Student: The target is the TY-Chap N-terminal domain-containing protein from Phycicoccus.

Target sequence: MSIPPGYSSSWALVHDHLTQAVMALADGHRLTIEAPEEFARPGRISGLRRVLGQKHPTLTPWVTLERSEDHLIARCVSDDKEIGFPLTSTEKEHLEALGWHRPGPTDGPAYVRWIPDDVPSAAYLPEGDAQRAASLAGETLRTVFGVDDARSVVIRT

Starting minibinder: PSADGMTHAEAVAYFERVIAEGTGIGPFSDSGRLLRRHIHSPDYTPEEREVFAQIYREMLAEHRRRYYD

A model of the two together, with the target as the first chain:
Amino acid sequence: MSIPPGYSSSWALVHDHLTQAVMALADGHRLTIEAPEEFARPGRISGLRRVLGQKHPTLTPWVTLERSEDHLIARCVSDDKEIGFPLTSTEKEHLEALGWHRPGPTDGPAYVRWIPDDVPSAAYLPEGDAQRAASLAGETLRTVFGVDDARSVVIRT
Amino acid sequence: PSADGMTHAEAVAYFERVIAEGTGIGPFSDSGRLLRRHIHSPDYTPEEREVFAQIYREMLAEHRRRYYD
Repeated sequence: MSIPPGYSSSWALVHDHLTQAVMALADGHRLTIEAPEEFARPGRISGLRRVLGQKHPTLTPWVTLERSEDHLIARCVSDDKEIGFPLTSTEKEHLEALGWHRPGPTDGPAYVRWIPDDVPSAAYLPEGDAQRAASLAGETLRTVFGVDDARSVVIRT
Repeated sequence: PSADGMTHAEAVAYFERVIAEGTGIGPFSDSGRLLRRHIHSPDYTPEEREVFAQIYREMLAEHRRRYYD
């Protein structure tokens, strides 16, 4: 479950830091990893706001990882009206290929993934699942949004 | 849900009813969390816990079918 071959050394360091940060999350707490500002896009706004001449906010791609007992809830940007990040069709397909579920009626407006996605092996969060979450977050920013330099991401709790 | 203190058969029937009704299911629902606690509970034999694990797989499949397929 280590970092895939060809992964840059800066992404290897971010992966290790994310794994440790996820393991340290208290129940109900979350962290966010966010792309640098150069990846920002004008957000989508509702038709009413557009008619009223309101400006689009700029939005950066993000992933959040939230601890819930023996599980993690991973979320990332979507083009749902509550989030408004302007994903392309190719990006949506890539997110789904990485295992993200598109926004549904019961899990909020973000793309979502629960980790593990099967019966949990223990009553606590195993390090292997934290590693999977770190890999998902890193691969999402790197391969879907093109963030090549992991040193530029911002991790906040 | 008042699943604490239930016999194995009572708990199984409860979770199967929750899945059949299909509201409030999923890994982050109250019933999902409760079912995971039953899977790990020392109050049940390993065989009884495996039944709960199979029910959880059914819950996850039903959640995906209803909301993501």

Tutor: The structures and binding effects are predicted rather than measured, so they may be mistaken.

Student: What do the binder substitutions Arg33Ala and Tyr67Leu do together?

Tutor: Predicted affinity decreases sharply. Originally, binder Arg33 grazes target Ser68 and Glu69, while Tyr67, in helix 3, rests on target Pro105 and Thr106. The variant has no reliable placement. Leucine may cover proline less well than a flat ring does, but either substitution could be responsible. The starting design remains the template.

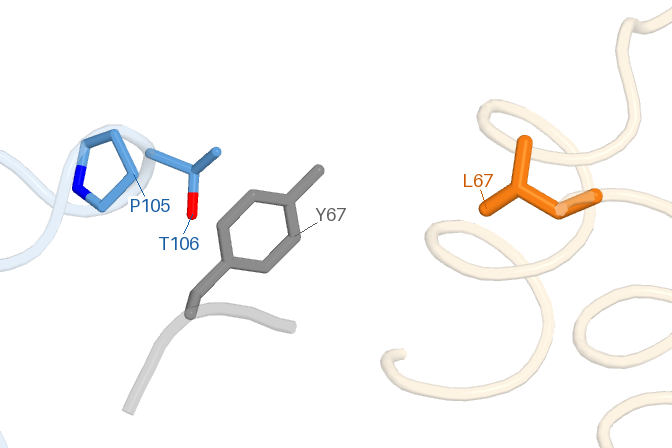
Tyr67Leu is overlaid on the template's pose, with the old side chain gray, the new orange, and target Pro105 and Thr106 blue. Here and below, any dashes link polar atoms that lie close in one sampled model; the text follows the consensus of the predictions, so the two can differ.

Student: What about His40Trp with Tyr68Ser?

Tutor: This also brings a large decrease in predicted affinity. Binder His40 lies against target Pro120, Ala122 and Ala123. Binder Tyr68 nestles among target His101, Gly104, Val112 and Trp114, with hydrogen bonds to Arg102 and Asp107. Serine probably cannot fill that space, though the new contacts are uncertain and tryptophan may contribute.

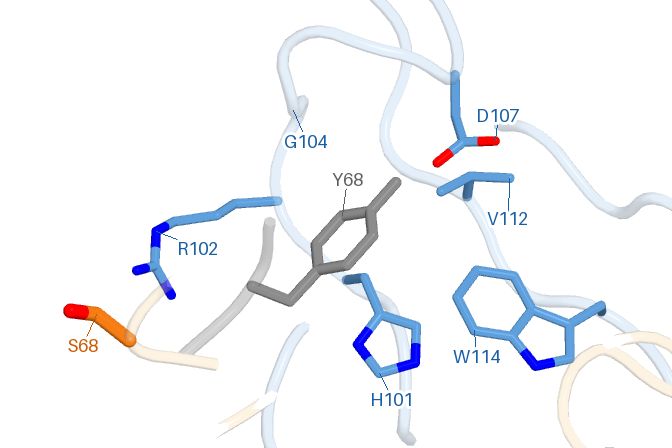
Tyr68Ser is overlaid on the template's pose near target His101, Asp107, Val112 and Trp114.

Student: And Tyr67Phe alone?

Tutor: Predicted affinity is about the same, so the template stays. Phenylalanine keeps the contacts with target Pro105 and Thr106, suggesting that the hydroxyl is dispensable.

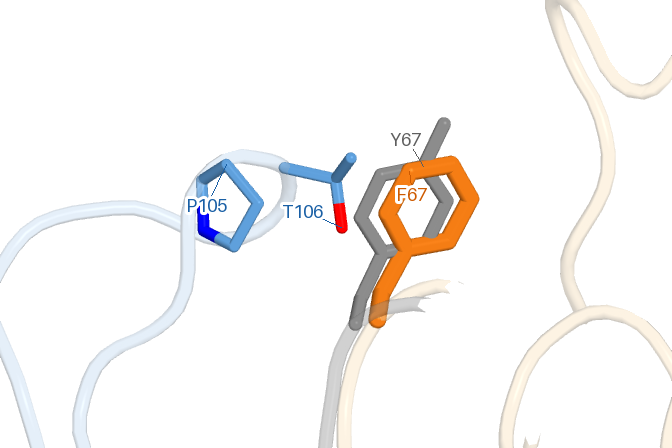
Tyr67Phe is shown beside target Pro105 and Thr106.

Student: What does Asp69Glu do at the binder's tail?

Tutor: It leaves predicted affinity essentially unchanged and is not kept. Aspartate only brushes target Arg102, and the longer glutamate finds no lasting partner.

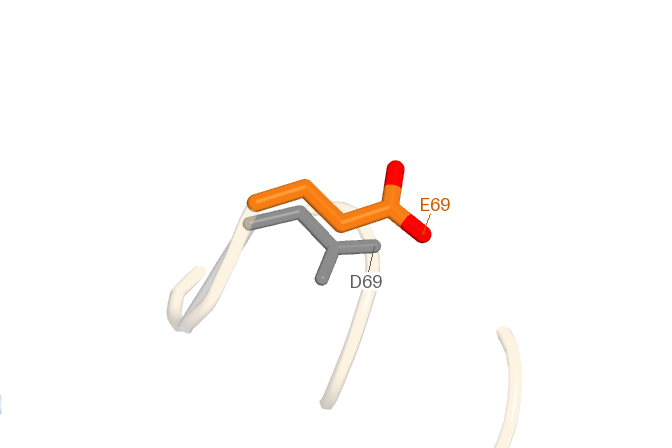
Asp69Glu is shown with no target residue close enough to draw.

Student: How do Ile39Leu and Tyr56Gln fare?

Tutor: Predicted affinity decreases greatly. Binder Ile39 and Tyr56, from helices 2 and 3, both meet target Val119, whereas the variant cannot be placed with confidence. Replacing a ring with polar glutamine may remove hydrophobic cover, although the two effects are not separated.

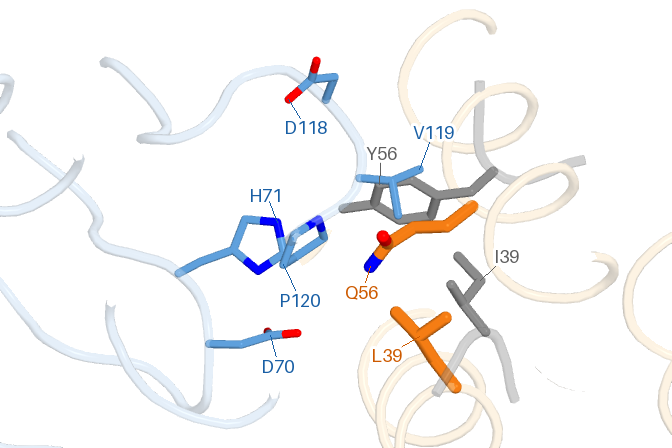
Tyr56Gln and Ile39Leu appear with target His71, Val119 and Pro120.

Student: And Ile39Val by itself?

Tutor: Predicted affinity holds roughly steady, and the template stays. The shorter valine scarcely reaches target Val119, while binder His40 gains a hydrogen bond to the backbone of target Pro120. The lost packing seems either minor or compensated.

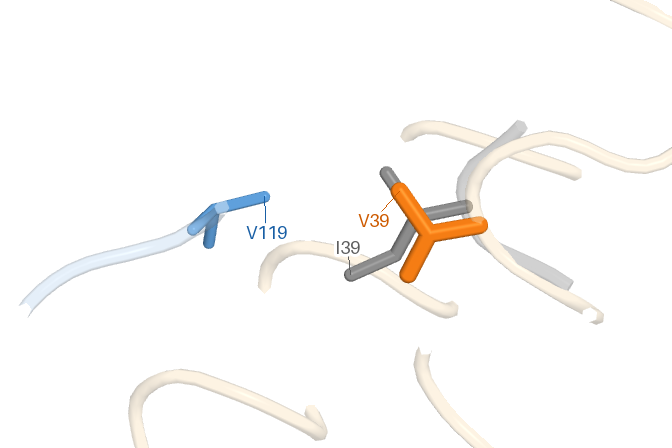
Ile39Val is shown beside target Val119.

Student: What happens with His40Phe?

Tutor: Predicted affinity increases, making this the new template. In helix 2, histidine's hydrogen bond to the backbone of target Ala122 disappears, but phenylalanine lies along the target loop from Pro120 to Ala123, now including Ser121. A nonpolar ring plausibly suits that proline and alanine surface better.

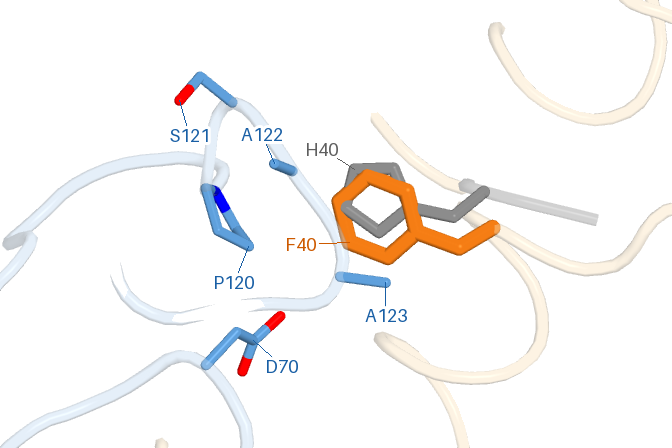
His40Phe appears with target Pro120, Ser121, Ala122 and Ala123.

Student: What about Phe28Met with Arg57Gly?

Tutor: The pair increases predicted affinity, and both enter the template. In a binder loop, Met28 keeps phenylalanine's contacts with target His71, Ile73 and Trp114, though not Ser68. Binder Gly57 gives up a salt bridge to target Asp118, and packing around target Val119 loosens, while binder Tyr56 gains contact with target Pro120. Flexible methionine may fit more comfortably, but the contacts do not readily explain the gain, and neither substitution is isolated.

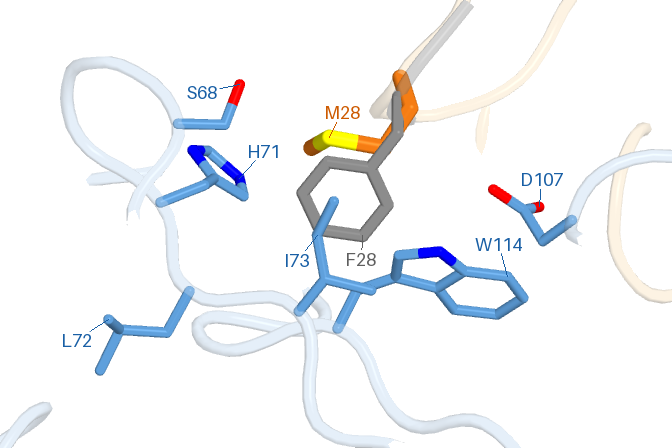
Phe28Met is shown with target Ser68, His71, Ile73 and Trp114.

Student: And Tyr67Phe combined with Asp69Gln?

Tutor: Predicted affinity increases again, and both are carried forward. Binder Phe67 still covers target Pro105 and Thr106, while Gln69 uses its backbone to hydrogen-bond with target Arg102, where aspartate has no stable contact. Binder Arg64 gains packing against target Trp114, although binder Tyr68 loses some contacts. Tyr67Phe is neutral on the starting design, which hints at a role for glutamine, but the template now differs.

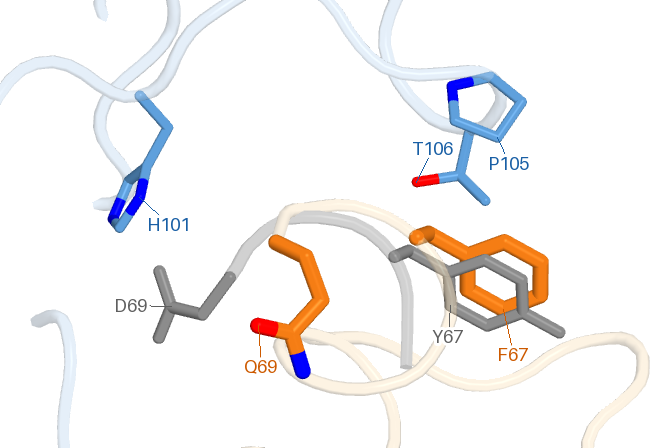
Tyr67Phe and Asp69Gln appear with target His101, Pro105 and Thr106.

Student: What follows from Met28Tyr and Phe67Val?

Tutor: A steep decrease in predicted affinity. The template's Met28 sits against target His71, Ile73 and Trp114, and its Phe67 against target Pro105 and Thr106. No dependable arrangement emerges for the variant. Tyrosine might crowd the first site, or valine, short and poorly suited to helices, might underfill the second.

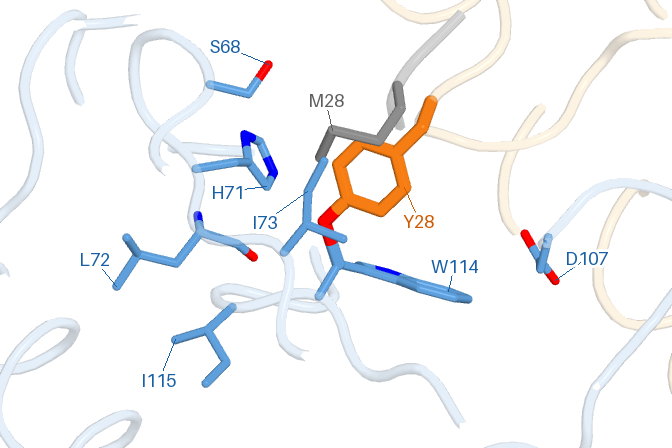
Met28Tyr is shown near target His71, Ile73 and Trp114.

Student: How about Arg64Val with Phe67Glu?

Tutor: Predicted affinity decreases markedly. Binder Arg64 lies against target His101 and Trp114 and hydrogen-bonds to the backbone of Asp117. The new contacts are unclear, but valine lacks that reach and donor group, and glutamate replaces a packing ring with a charge. Either could hurt.

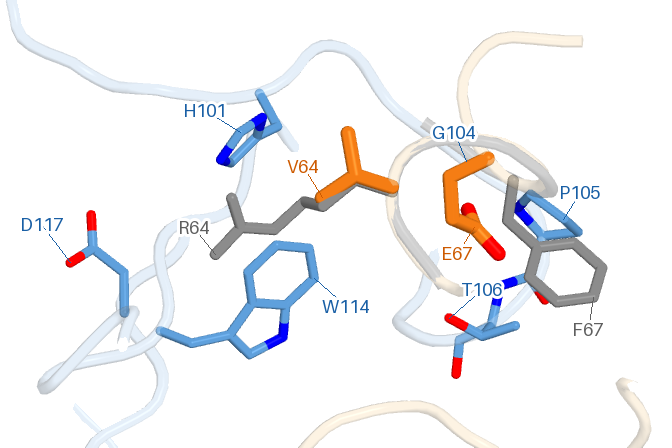
Arg64Val and Phe67Glu are overlaid on the template's pose near target His101, Pro105, Trp114 and Asp117.

Student: What does Gly57Met do?

Tutor: It decreases predicted affinity, so glycine stays. Methionine settles against target Val119, which glycine hardly reaches, but binder Arg64 loses its packing with target Trp114. Added bulk may shift helix 3 at a cost elsewhere.

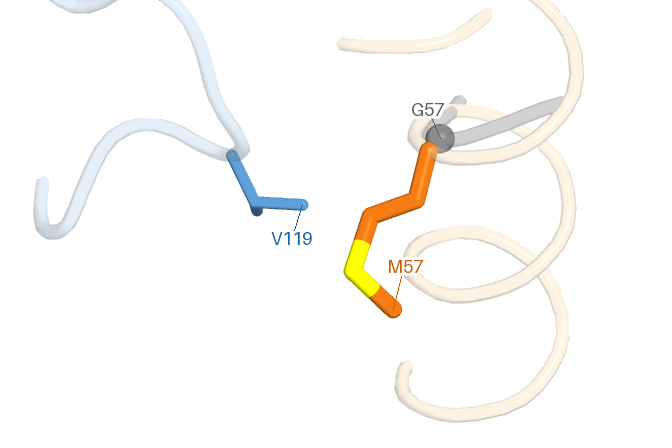
Gly57Met is shown beside target Val119.

Student: And Pro27Met?

Tutor: Here too, predicted affinity decreases. Proline contacts target Trp114, and methionine adds target His71 and Asp117. However, neighbouring binder Met28 loses its hold on both His71 and Trp114. The methionines may compete for one surface, or the loop may need proline's rigidity.

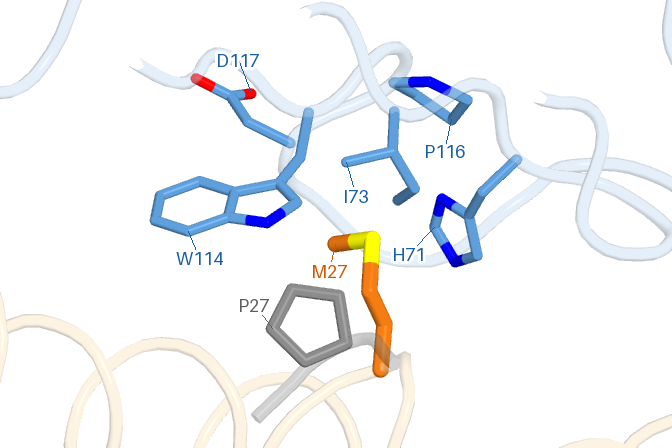
Pro27Met appears with target His71, Trp114 and Asp117.

Student: What is the effect of Leu60Lys?

Tutor: Predicted affinity decreases sharply. Binder Leu60, in helix 3, rests against target Asp118. Lysine might seem a natural partner for that acid, yet no trustworthy bound structure results. The position probably needs nonpolar packing more than an opposite charge.

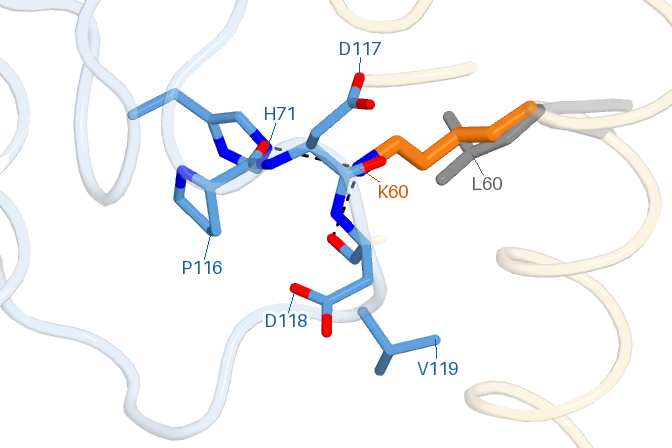
Leu60Lys is shown near target Asp117, Asp118 and Val119.

Student: What about Arg64Trp with Phe67Val?

Tutor: There is a large decrease in predicted affinity, and the binding geometry is unresolved. Tryptophan may not reproduce arginine's bond to the backbone of target Asp117, and valine removes the ring over target Pro105. Every variant lacking that ring fares badly, but each carries a second substitution.

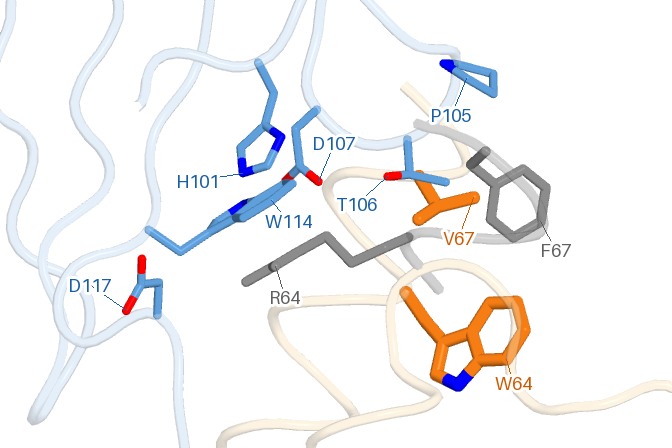
Arg64Trp and Phe67Val are overlaid on the template's pose near target Pro105, Trp114 and Asp117.

Student: And Ala53Ile with Leu60Asp?

Tutor: Predicted affinity decreases heavily. Binder Ala53 only skims target Val119, while binder Leu60 meets target Asp118, and the variant's contacts cannot be trusted. Isoleucine could crowd its site, and aspartate could be repelled by Asp118. As with lysine, losing leucine's nonpolar surface is a plausible cause.

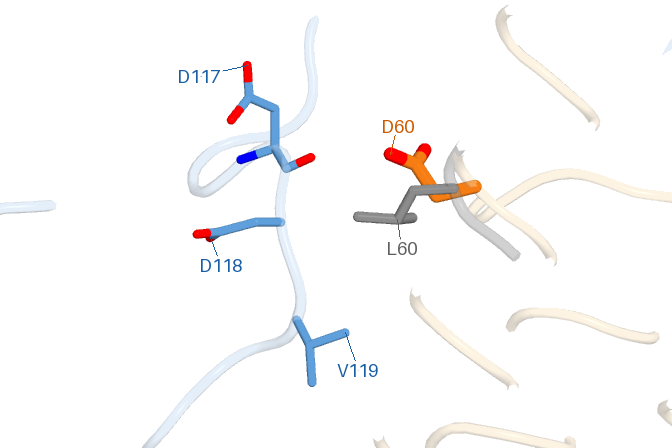
Leu60Asp appears with target Asp117, Asp118 and Val119.

Student: Which design is best overall?

Tutor: The template carrying Phe28Met, His40Phe, Arg57Gly, Tyr67Phe and Asp69Gln. Its predicted affinity is far above the starting design's, and its interface is modelled with confidence.

Final sequence: PSADGMTHAEAVAYFERVIAEGTGIGPMSDSGRLLRRHIFSPDYTPEEREVFAQIYGEMLAEHRRRFYQ

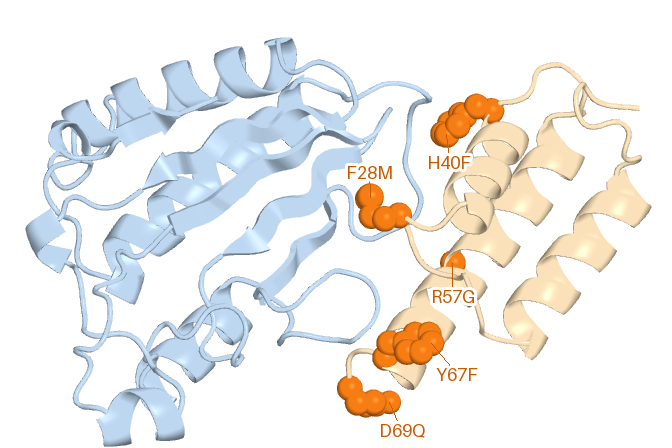
The final complex shows the target in pale blue and the binder in pale orange, with side chains that differ from the start as orange spheres.

Student: So what does this target want from a binder?

Tutor: The predictions favor surrounding target Trp114 with binder Pro27, Met28, His63, Arg64 and Tyr68. They favor a nonpolar ring at binder position 40 along target Pro120 to Ala123, and probably an aromatic at 67 over target Pro105. Binder Tyr56 and Leu60 supply hydrophobic packing along target Asp118 to Pro120, while binder Arg36 and Arg37 form salt bridges with target Asp70 and Glu69, respectively, though neither arginine is varied.

On the binder, valine at 39 and glutamate at 69 appear tolerated. The predictions argue against charge at 60, methionine at 27 or 57 and, less certainly because those substitutions come in pairs, losing Arg64 or the rings at 56, 67 and 68. They favor preserving the packing around target Trp114 over adding contacts that disturb it.